# Fitting a nanobody to a DUF1127 domain

A surface that mixes charged and oily side chains poses a chemical problem: a binder must cover the hydrocarbon while replacing the hydrogen bonds that polar groups lose when water leaves. The target here, a DUF1127 domain-containing protein from Rhodobacterales, presents such a surface, largely on helices. Every structure and outcome below is computed rather than measured, and real binding may differ.

Target sequence: MAITRSNSGLDAVFDAGRTFFNQKMDHMRRAQAKRRVYRATYHEFSVLTDRDLKDLGIPRSNIKRLAMEAAYGC

Starting nanobody: QVQLVESGGGLVQAGGSLRLSCAASGSDLSIGYYGWYRQAPGKQRELVAAINFFGTTSYADSVKGRFTLSRDNAKNTVYLQMNSLKPEDTAVYYCNVGGKDGYWGQGTQVTVSS

Co-folded model of the target and the binder:
């Protein structure tokens, strides 16, 4: 009696598990990317001179809010 | 070491458009900050547009709505699209990378005639 090997059901279960893990990892990578946008934007505006900030109409006190808006939209 | 090459300047009539380019080359390909400064005769150099590593832009009030800064990270190039040009926009335009203590281009002349 030959044992017929069917991988479609087990492969589908393993594929679903890999897909779920990859989606969770992608979500975490996107969250890290937003944090990098925040830190870079905050740092880059913070090292501008007071005159450069004045030219752009950006008070130094607003840099944190601008970095939040750039990274998270809020 | 970073080298900056500006191009796209010239003479244009008021209401016209120009597109400036700043191509960066060197050992650091992921440059964070680009700024476009300009200096008109008898005036101090001023920052008119800036873009960070992630594409966030800021503009001086005098150019908002008329100038658009964009970057192409694959080519290490930023573009300043200047529309509705006015004689007041006449200046030498300088590209900058890395802020005041970073690297500067040689400048490109923009002249807007009435």

Residues are numbered sequentially along each chain, without an antibody numbering scheme. All changes are in the binder, and each design is built from and compared with the incumbent, the best design so far.

In the starting model, the binder's CDR1 loop places Tyr33 against target Leu48. In CDR2, Asn52 hydrogen-bonds to target Thr41 and Glu44, while Phe54, Thr56 and Ser58 touch mostly nonpolar groups. The binder's framework meets the target from Arg51 to Leu56.

## CDR1 and the middle of the site

The first design carries p.Gly32Lys, and its predicted affinity shows no departure from the incumbent's. Binder Gly32 only grazes target Glu44. A lysine could in principle pair with that carboxylate, but the model cannot place this variant reliably, so there is no evidence of a salt bridge. The glycine stays.

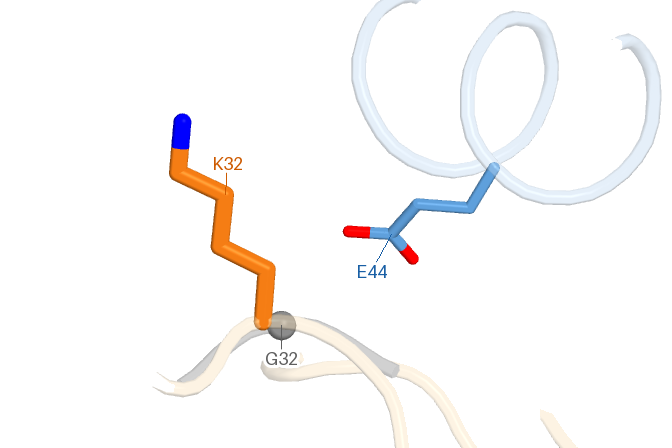
Binder p.Gly32Lys beside target Glu44, with the old residue in gray, the new side chain in orange and target residues in blue. Throughout, dashed lines are the polar contacts of just the one model drawn; the discussion ignores those that don't recur across predictions.

With p.Tyr33Trp, the modelled complex seems about as tightly bound as before. The larger ring keeps the tyrosine's contact with target Leu48 and also reaches Glu44, while binder Thr56 loses touch with target Ala70. The gain and loss may offset each other, and the change is not adopted.

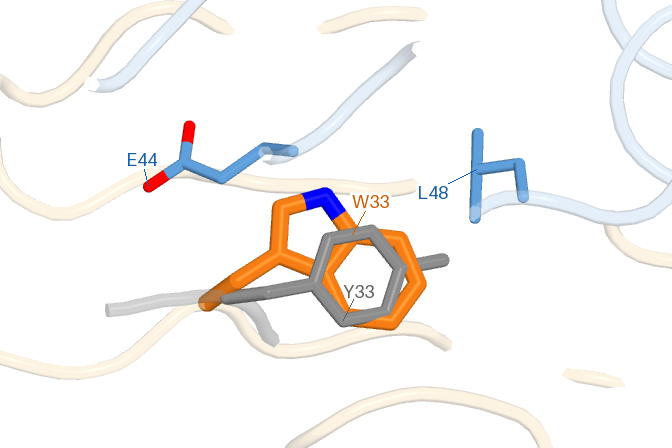
Binder p.Tyr33Trp with target Glu44 and Leu48.

## The CDR2 flank

Applied together to the incumbent, p.Thr56His and p.Ser58Asp are predicted to disfavor binding. The original small side chains rest against target Ala70 and Leu56, respectively, and their replacements have no dependable pose. A bulky polar ring and a carboxylate both seem poor partners for these nonpolar groups, although the pair does not reveal which is responsible.

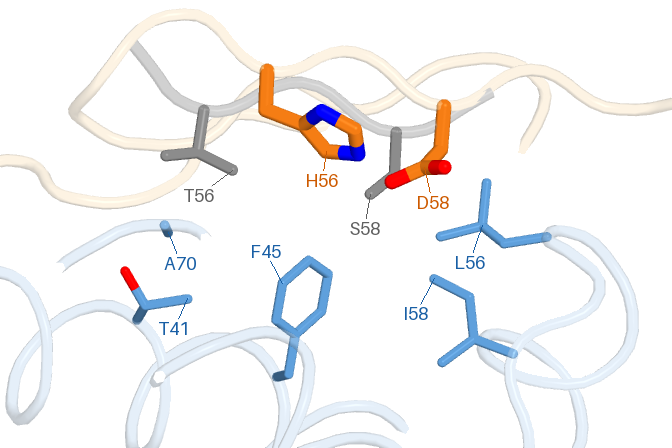
Binder p.Thr56His and p.Ser58Asp with target Thr41, Phe45, Leu56, Ile58 and Ala70.

## Around target Glu44 and Leu48

With p.Tyr33Glu in place, the nanobody is expected to bind less well. A ring that covers target Leu48 gives way to a negative charge near target Glu44. The new geometry is uncertain, but lost hydrophobic contact and charge repulsion are both plausible costs.

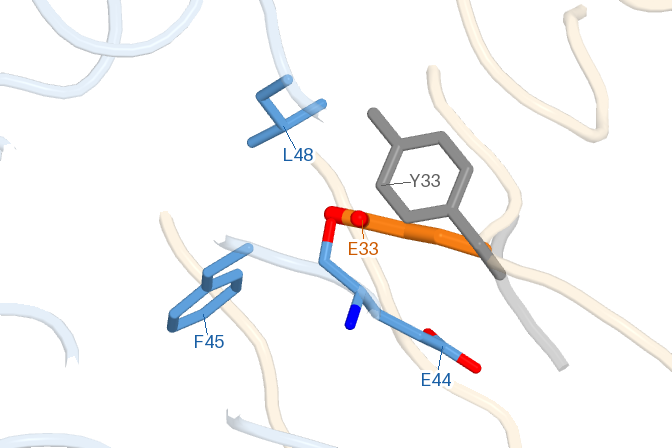
Binder p.Tyr33Glu with target Glu44, Phe45 and Leu48.

When p.Tyr33Glu and p.Asn52Val are both present, the binder's hold is predicted to loosen. Besides giving up the ring against target Leu48, this design removes the amide that hydrogen-bonds to target Thr41 and Glu44. Valine cannot make those side-chain bonds. However, the pose is unresolved and the glutamate is unfavorable by itself, so the valine's own effect is unknown.

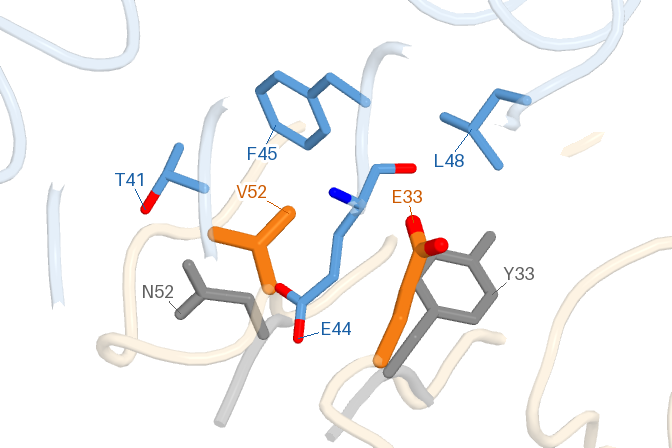
Binder p.Tyr33Glu and p.Asn52Val, laid onto the earlier design's pose, with target Thr41, Glu44, Phe45 and Leu48.

For p.Tyr33Lys, computed affinity declines from the incumbent's. Again the ring against target Leu48 is removed, and no trustworthy arrangement emerges. If repulsion from target Glu44 were the glutamate's only problem, reversing the charge might solve it. That both charges fare badly suggests a need for nonpolar surface here.

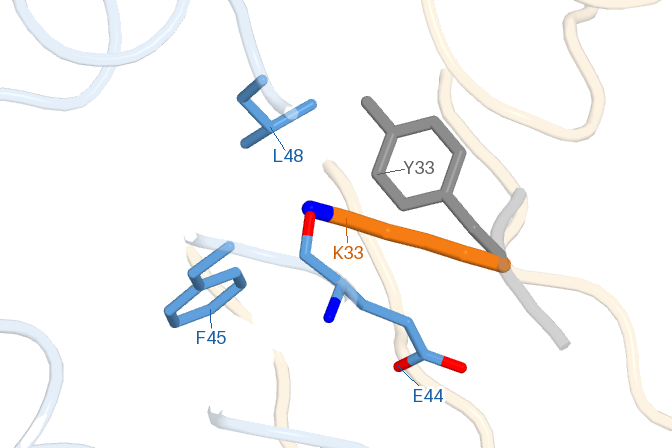
Binder p.Tyr33Lys, laid onto the earlier design's pose, with target Glu44, Phe45 and Leu48.

## Around target Leu56 and Ala70

With p.Thr56Glu and p.Ser58Gln, the modelled complex seems more loosely bound. Two short side chains, touching target Ala70 and Leu56, become longer polar ones whose placement is uncertain. Such groups are costly to strip of water without hydrogen-bond partners, which may explain the result, though neither change can be blamed individually.

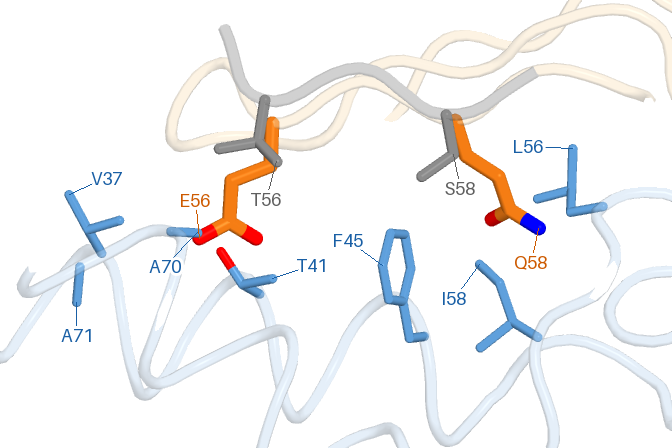
Binder p.Thr56Glu and p.Ser58Gln, laid onto the earlier design's pose, with target residues including Phe45, Leu56 and Ala70.

Applied to the incumbent, p.Tyr59Ser is roughly neutral for predicted binding. This CDR2 tyrosine makes only glancing contact with target Leu56, and the serine variant cannot be positioned with confidence. The ring probably contributes little to the interface. The starting design remains the incumbent.

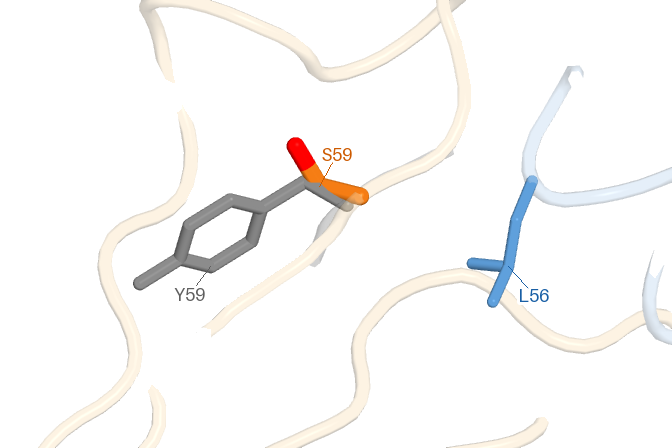
Binder p.Tyr59Ser near target Leu56.

## The helix face at target Val37 and Ala40

A nanobody carrying p.Phe54Asp is expected to bind the target less well. The CDR2 phenylalanine lies across target Arg36, Val37 and Ala40. Aspartate might attract the arginine, but it offers little to the two hydrophobic residues, and the model finds no convincing pose. Covering this patch appears to matter more than complementing the nearby charge.

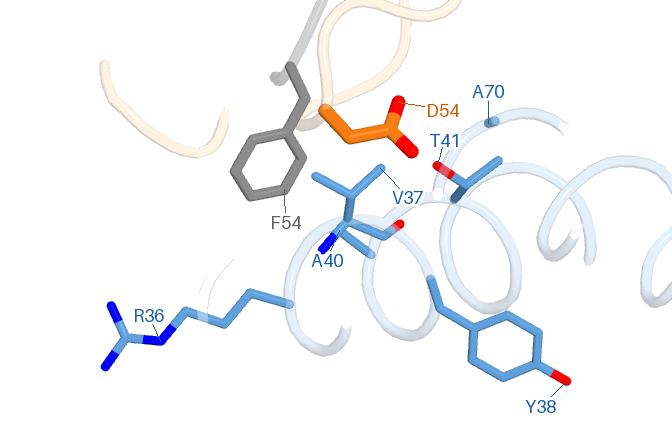
Binder p.Phe54Asp, laid onto the earlier design's pose, with target residues including Arg36, Val37 and Ala40.

When p.Tyr33Asn accompanies p.Phe54Asp, the predicted hold is looser than the incumbent's. Short polar groups replace both the ring on target Leu48 and the ring on Arg36, Val37 and Ala40, and their contacts cannot be assigned. The aspartate alone already causes a decline, so this design says little about the asparagine.

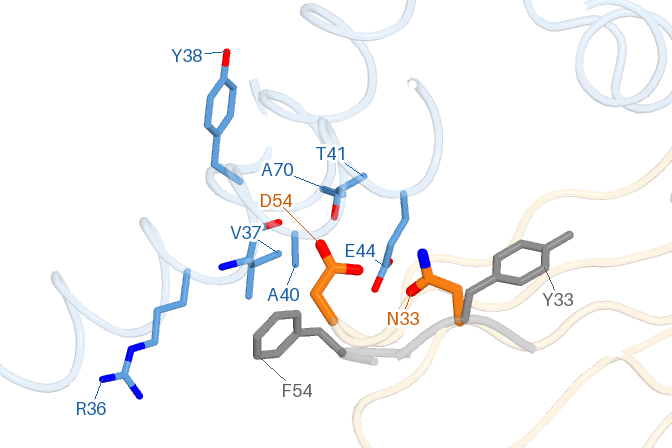
Binder p.Tyr33Asn and p.Phe54Asp, laid onto the earlier design's pose, with target residues including Arg36, Val37, Ala40 and Glu44.

For p.Gly32Glu with p.Phe54Leu, computed affinity stays about level. Binder position 32 now brushes target His43 instead of Glu44, and the leucine covers Val37 and Ala40 without reaching Arg36. Elsewhere, binder Asn52 and Phe53 settle against target Glu44 and Ala40, respectively, and Lys100 in CDR3 gains a backbone-to-backbone hydrogen bond with target Val47.

Against these gains, binder Asn52 loses its bond to target Thr41, and Thr56 leaves Ala70. Leucine appears tolerable at position 54, at least in this combination, but neither change is carried forward.

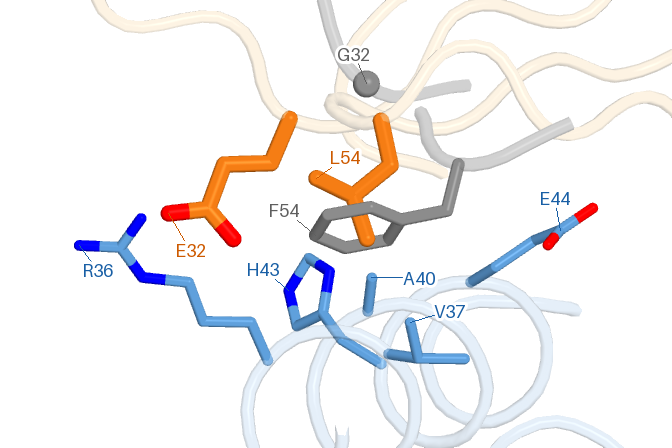
Binder p.Gly32Glu and p.Phe54Leu with target Arg36, Val37, Ala40, His43 and Glu44.

## The edges of the interface

With p.Gly32Lys and p.Thr56Val, the modelled complex seems more tightly bound. The lysine, like the glycine, only skims target Glu44. Valine keeps the threonine's contact with target Ala70, and binder Asn52 gains close contact with target Glu44.

Valine has nearly the shape of threonine, with a methyl in place of the hydroxyl, so it should suit an alanine neighbor. Because the lysine alone makes little difference, the valine is the likelier cause, although the two could act together. Both changes enter the new incumbent.

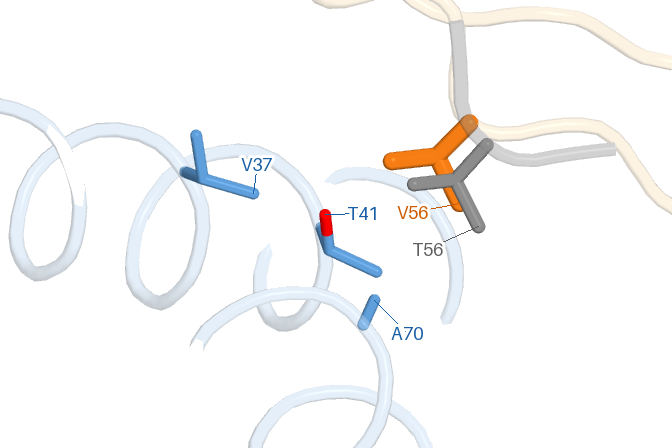
Binder p.Thr56Val with target Val37, Thr41 and Ala70.

Applied to this incumbent, p.Val56Met and p.Lys100Ser strongly disfavor predicted binding. Beforehand, the valine sits against target Ala70 and the CDR3 lysine lightly touches target Thr49; afterward, no reliable pose is found. Methionine is nonpolar but long, and may fit poorly where a compact branched group serves. The loss of the lysine could also contribute, and both changes are discarded.

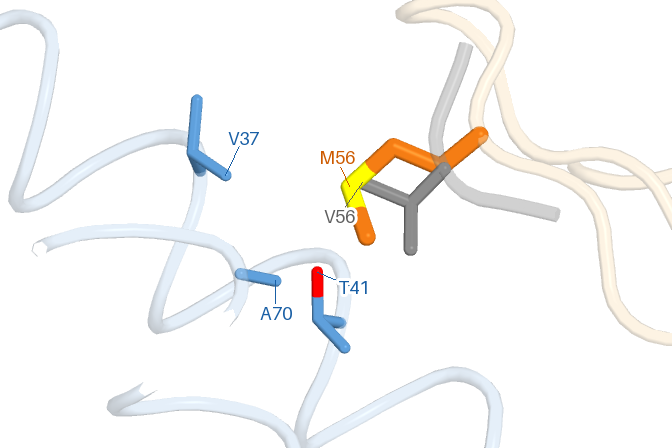
Binder p.Val56Met with target Val37, Thr41 and Ala70.

## The patch at target Phe45 and Leu48

With p.Tyr33Leu in place, the nanobody is expected to bind far better. In the incumbent, the tyrosine contacts target Glu44 and Leu48. Leucine keeps both contacts and adds target Phe45.

A branched aliphatic group may nestle between these residues in a way that flat rings cannot. That would explain why the larger tryptophan brings no predicted benefit, while the charged replacements point to a preference for hydrocarbon. Leu33 joins Lys32 and Val56 in the incumbent.

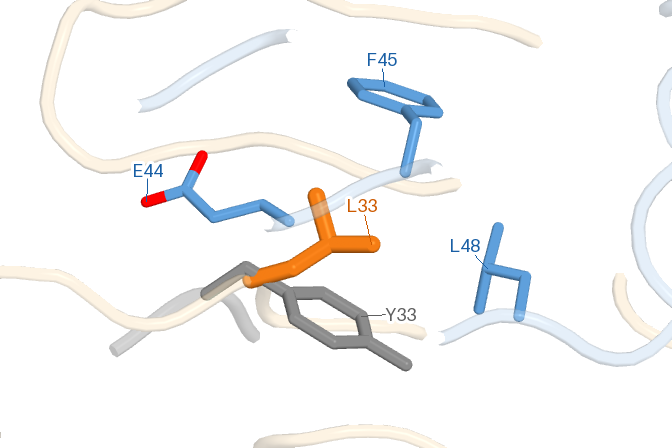
Binder p.Tyr33Leu with target Glu44, Phe45 and Leu48.

Once p.Leu33Lys is introduced, the binder's hold is predicted to loosen sharply. The leucine's fit against target Glu44, Phe45 and Leu48 gives way to an uncertain pose. Lysine has a hydrocarbon stem, but it is unbranched and ends in a charge that is probably costly to bury here. The leucine is retained.

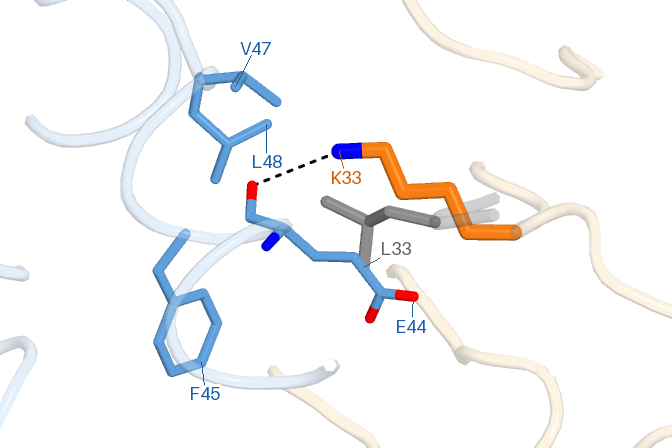
Binder p.Leu33Lys with target Glu44, Phe45, Val47 and Leu48.

## CDR3 and the target loop

For p.Lys100Gln, computed affinity is essentially that of the incumbent. The lysine now rests against target Thr49, and glutamine preserves that contact while adding a hydrogen bond to target Asp52. The new bond may simply replace bonds to water, or compensate for removing a positive charge near the aspartate. Lys100 stays.

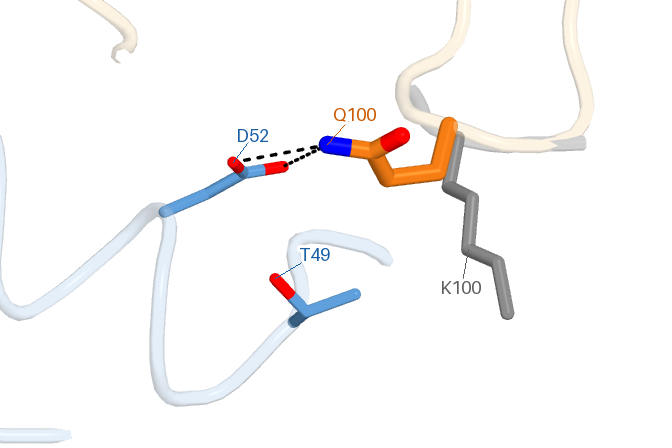
Binder p.Lys100Gln with target Thr49 and Asp52.

## CDR2 along the target helix

With p.Phe54Tyr, the modelled complex seems about as tightly bound as the incumbent's. Both rings lie across target Arg36, Val37 and Ala40, and the added hydroxyl shows no hydrogen bond to the target. Together with the leucine and aspartate designs, this suggests that a sizable hydrophobic surface matters more than its exact form. Phe54 is kept.

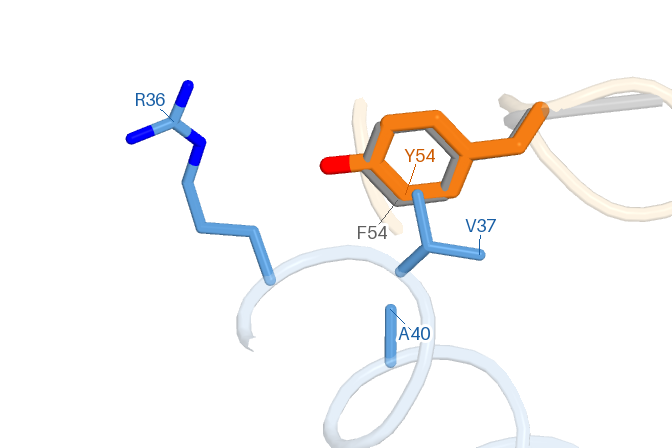
Binder p.Phe54Tyr with target Arg36, Val37 and Ala40.

Applied to the incumbent, p.Phe53Ser is predicted to favor binding. The phenylalanine scarcely reaches target Glu44, whereas serine hydrogen-bonds to it through both side chain and backbone. Binder Leu33 also gains a backbone hydrogen bond to that glutamate, while Asn52 gives up its own bond to it and gains contact with target Phe45.

Exchanging an underused ring for a small hydrogen-bond donor seems to let the two loops satisfy the carboxylate more fully. The change is adopted.

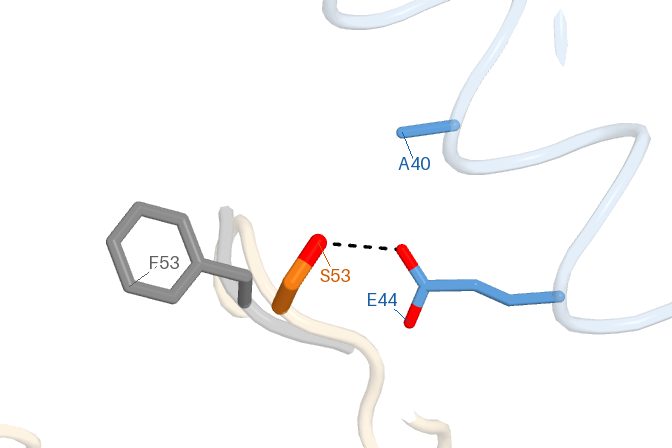
Binder p.Phe53Ser with target Ala40 and Glu44.

## What the target asks of a binder

The best design overall carries p.Gly32Lys, p.Tyr33Leu, p.Phe53Ser and p.Thr56Val. It is predicted to bind far better than the starting nanobody, and its interface is modelled with confidence.

Final nanobody: QVQLVESGGGLVQAGGSLRLSCAASGSDLSIKLYGWYRQAPGKQRELVAAINSFGVTSYADSVKGRFTLSRDNAKNTVYLQMNSLKPEDTAVYYCNVGGKDGYWGQGTQVTVSS

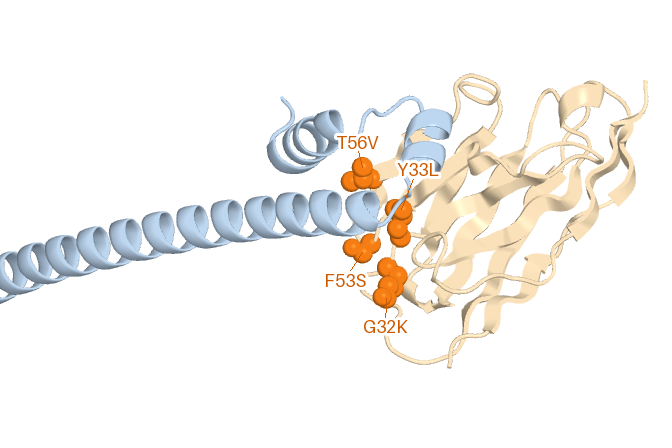
The whole final complex, with the target in pale blue, the binder in pale orange and the side chains that differ from the start as orange spheres.

The predictions favor hydrophobic side chains matched to the shape of each patch. Binder position 33 does best with leucine against target Phe45 and Leu48. Position 54 needs a ring, or perhaps leucine, over target Val37 and Ala40. Position 56 appears to suit a compact valine beside target Ala70.

The favored polar groups have definite partners: binder Ser53 and the Leu33 backbone bond to target Glu44, and Asn52 bonds to target Thr41. The framework, unchanged throughout, adds hydrogen bonds from binder Tyr37 to target Asp52, from Gln44 and the Arg45 backbone to target Arg51, and from the Leu47 backbone to target Asp55. Binder Leu47 also covers target Leu48 and Leu56.

Binder positions 32 and 59 appear permissive, and position 100 accepts lysine or glutamine. The predictions argue against either charge at position 33 and against aspartate at 54. They also caution against longer or charged side chains at 56 and 58, although that evidence comes only from paired changes. A nearby opposite charge on the target is a poor reason to give up a well-fitted hydrophobic contact.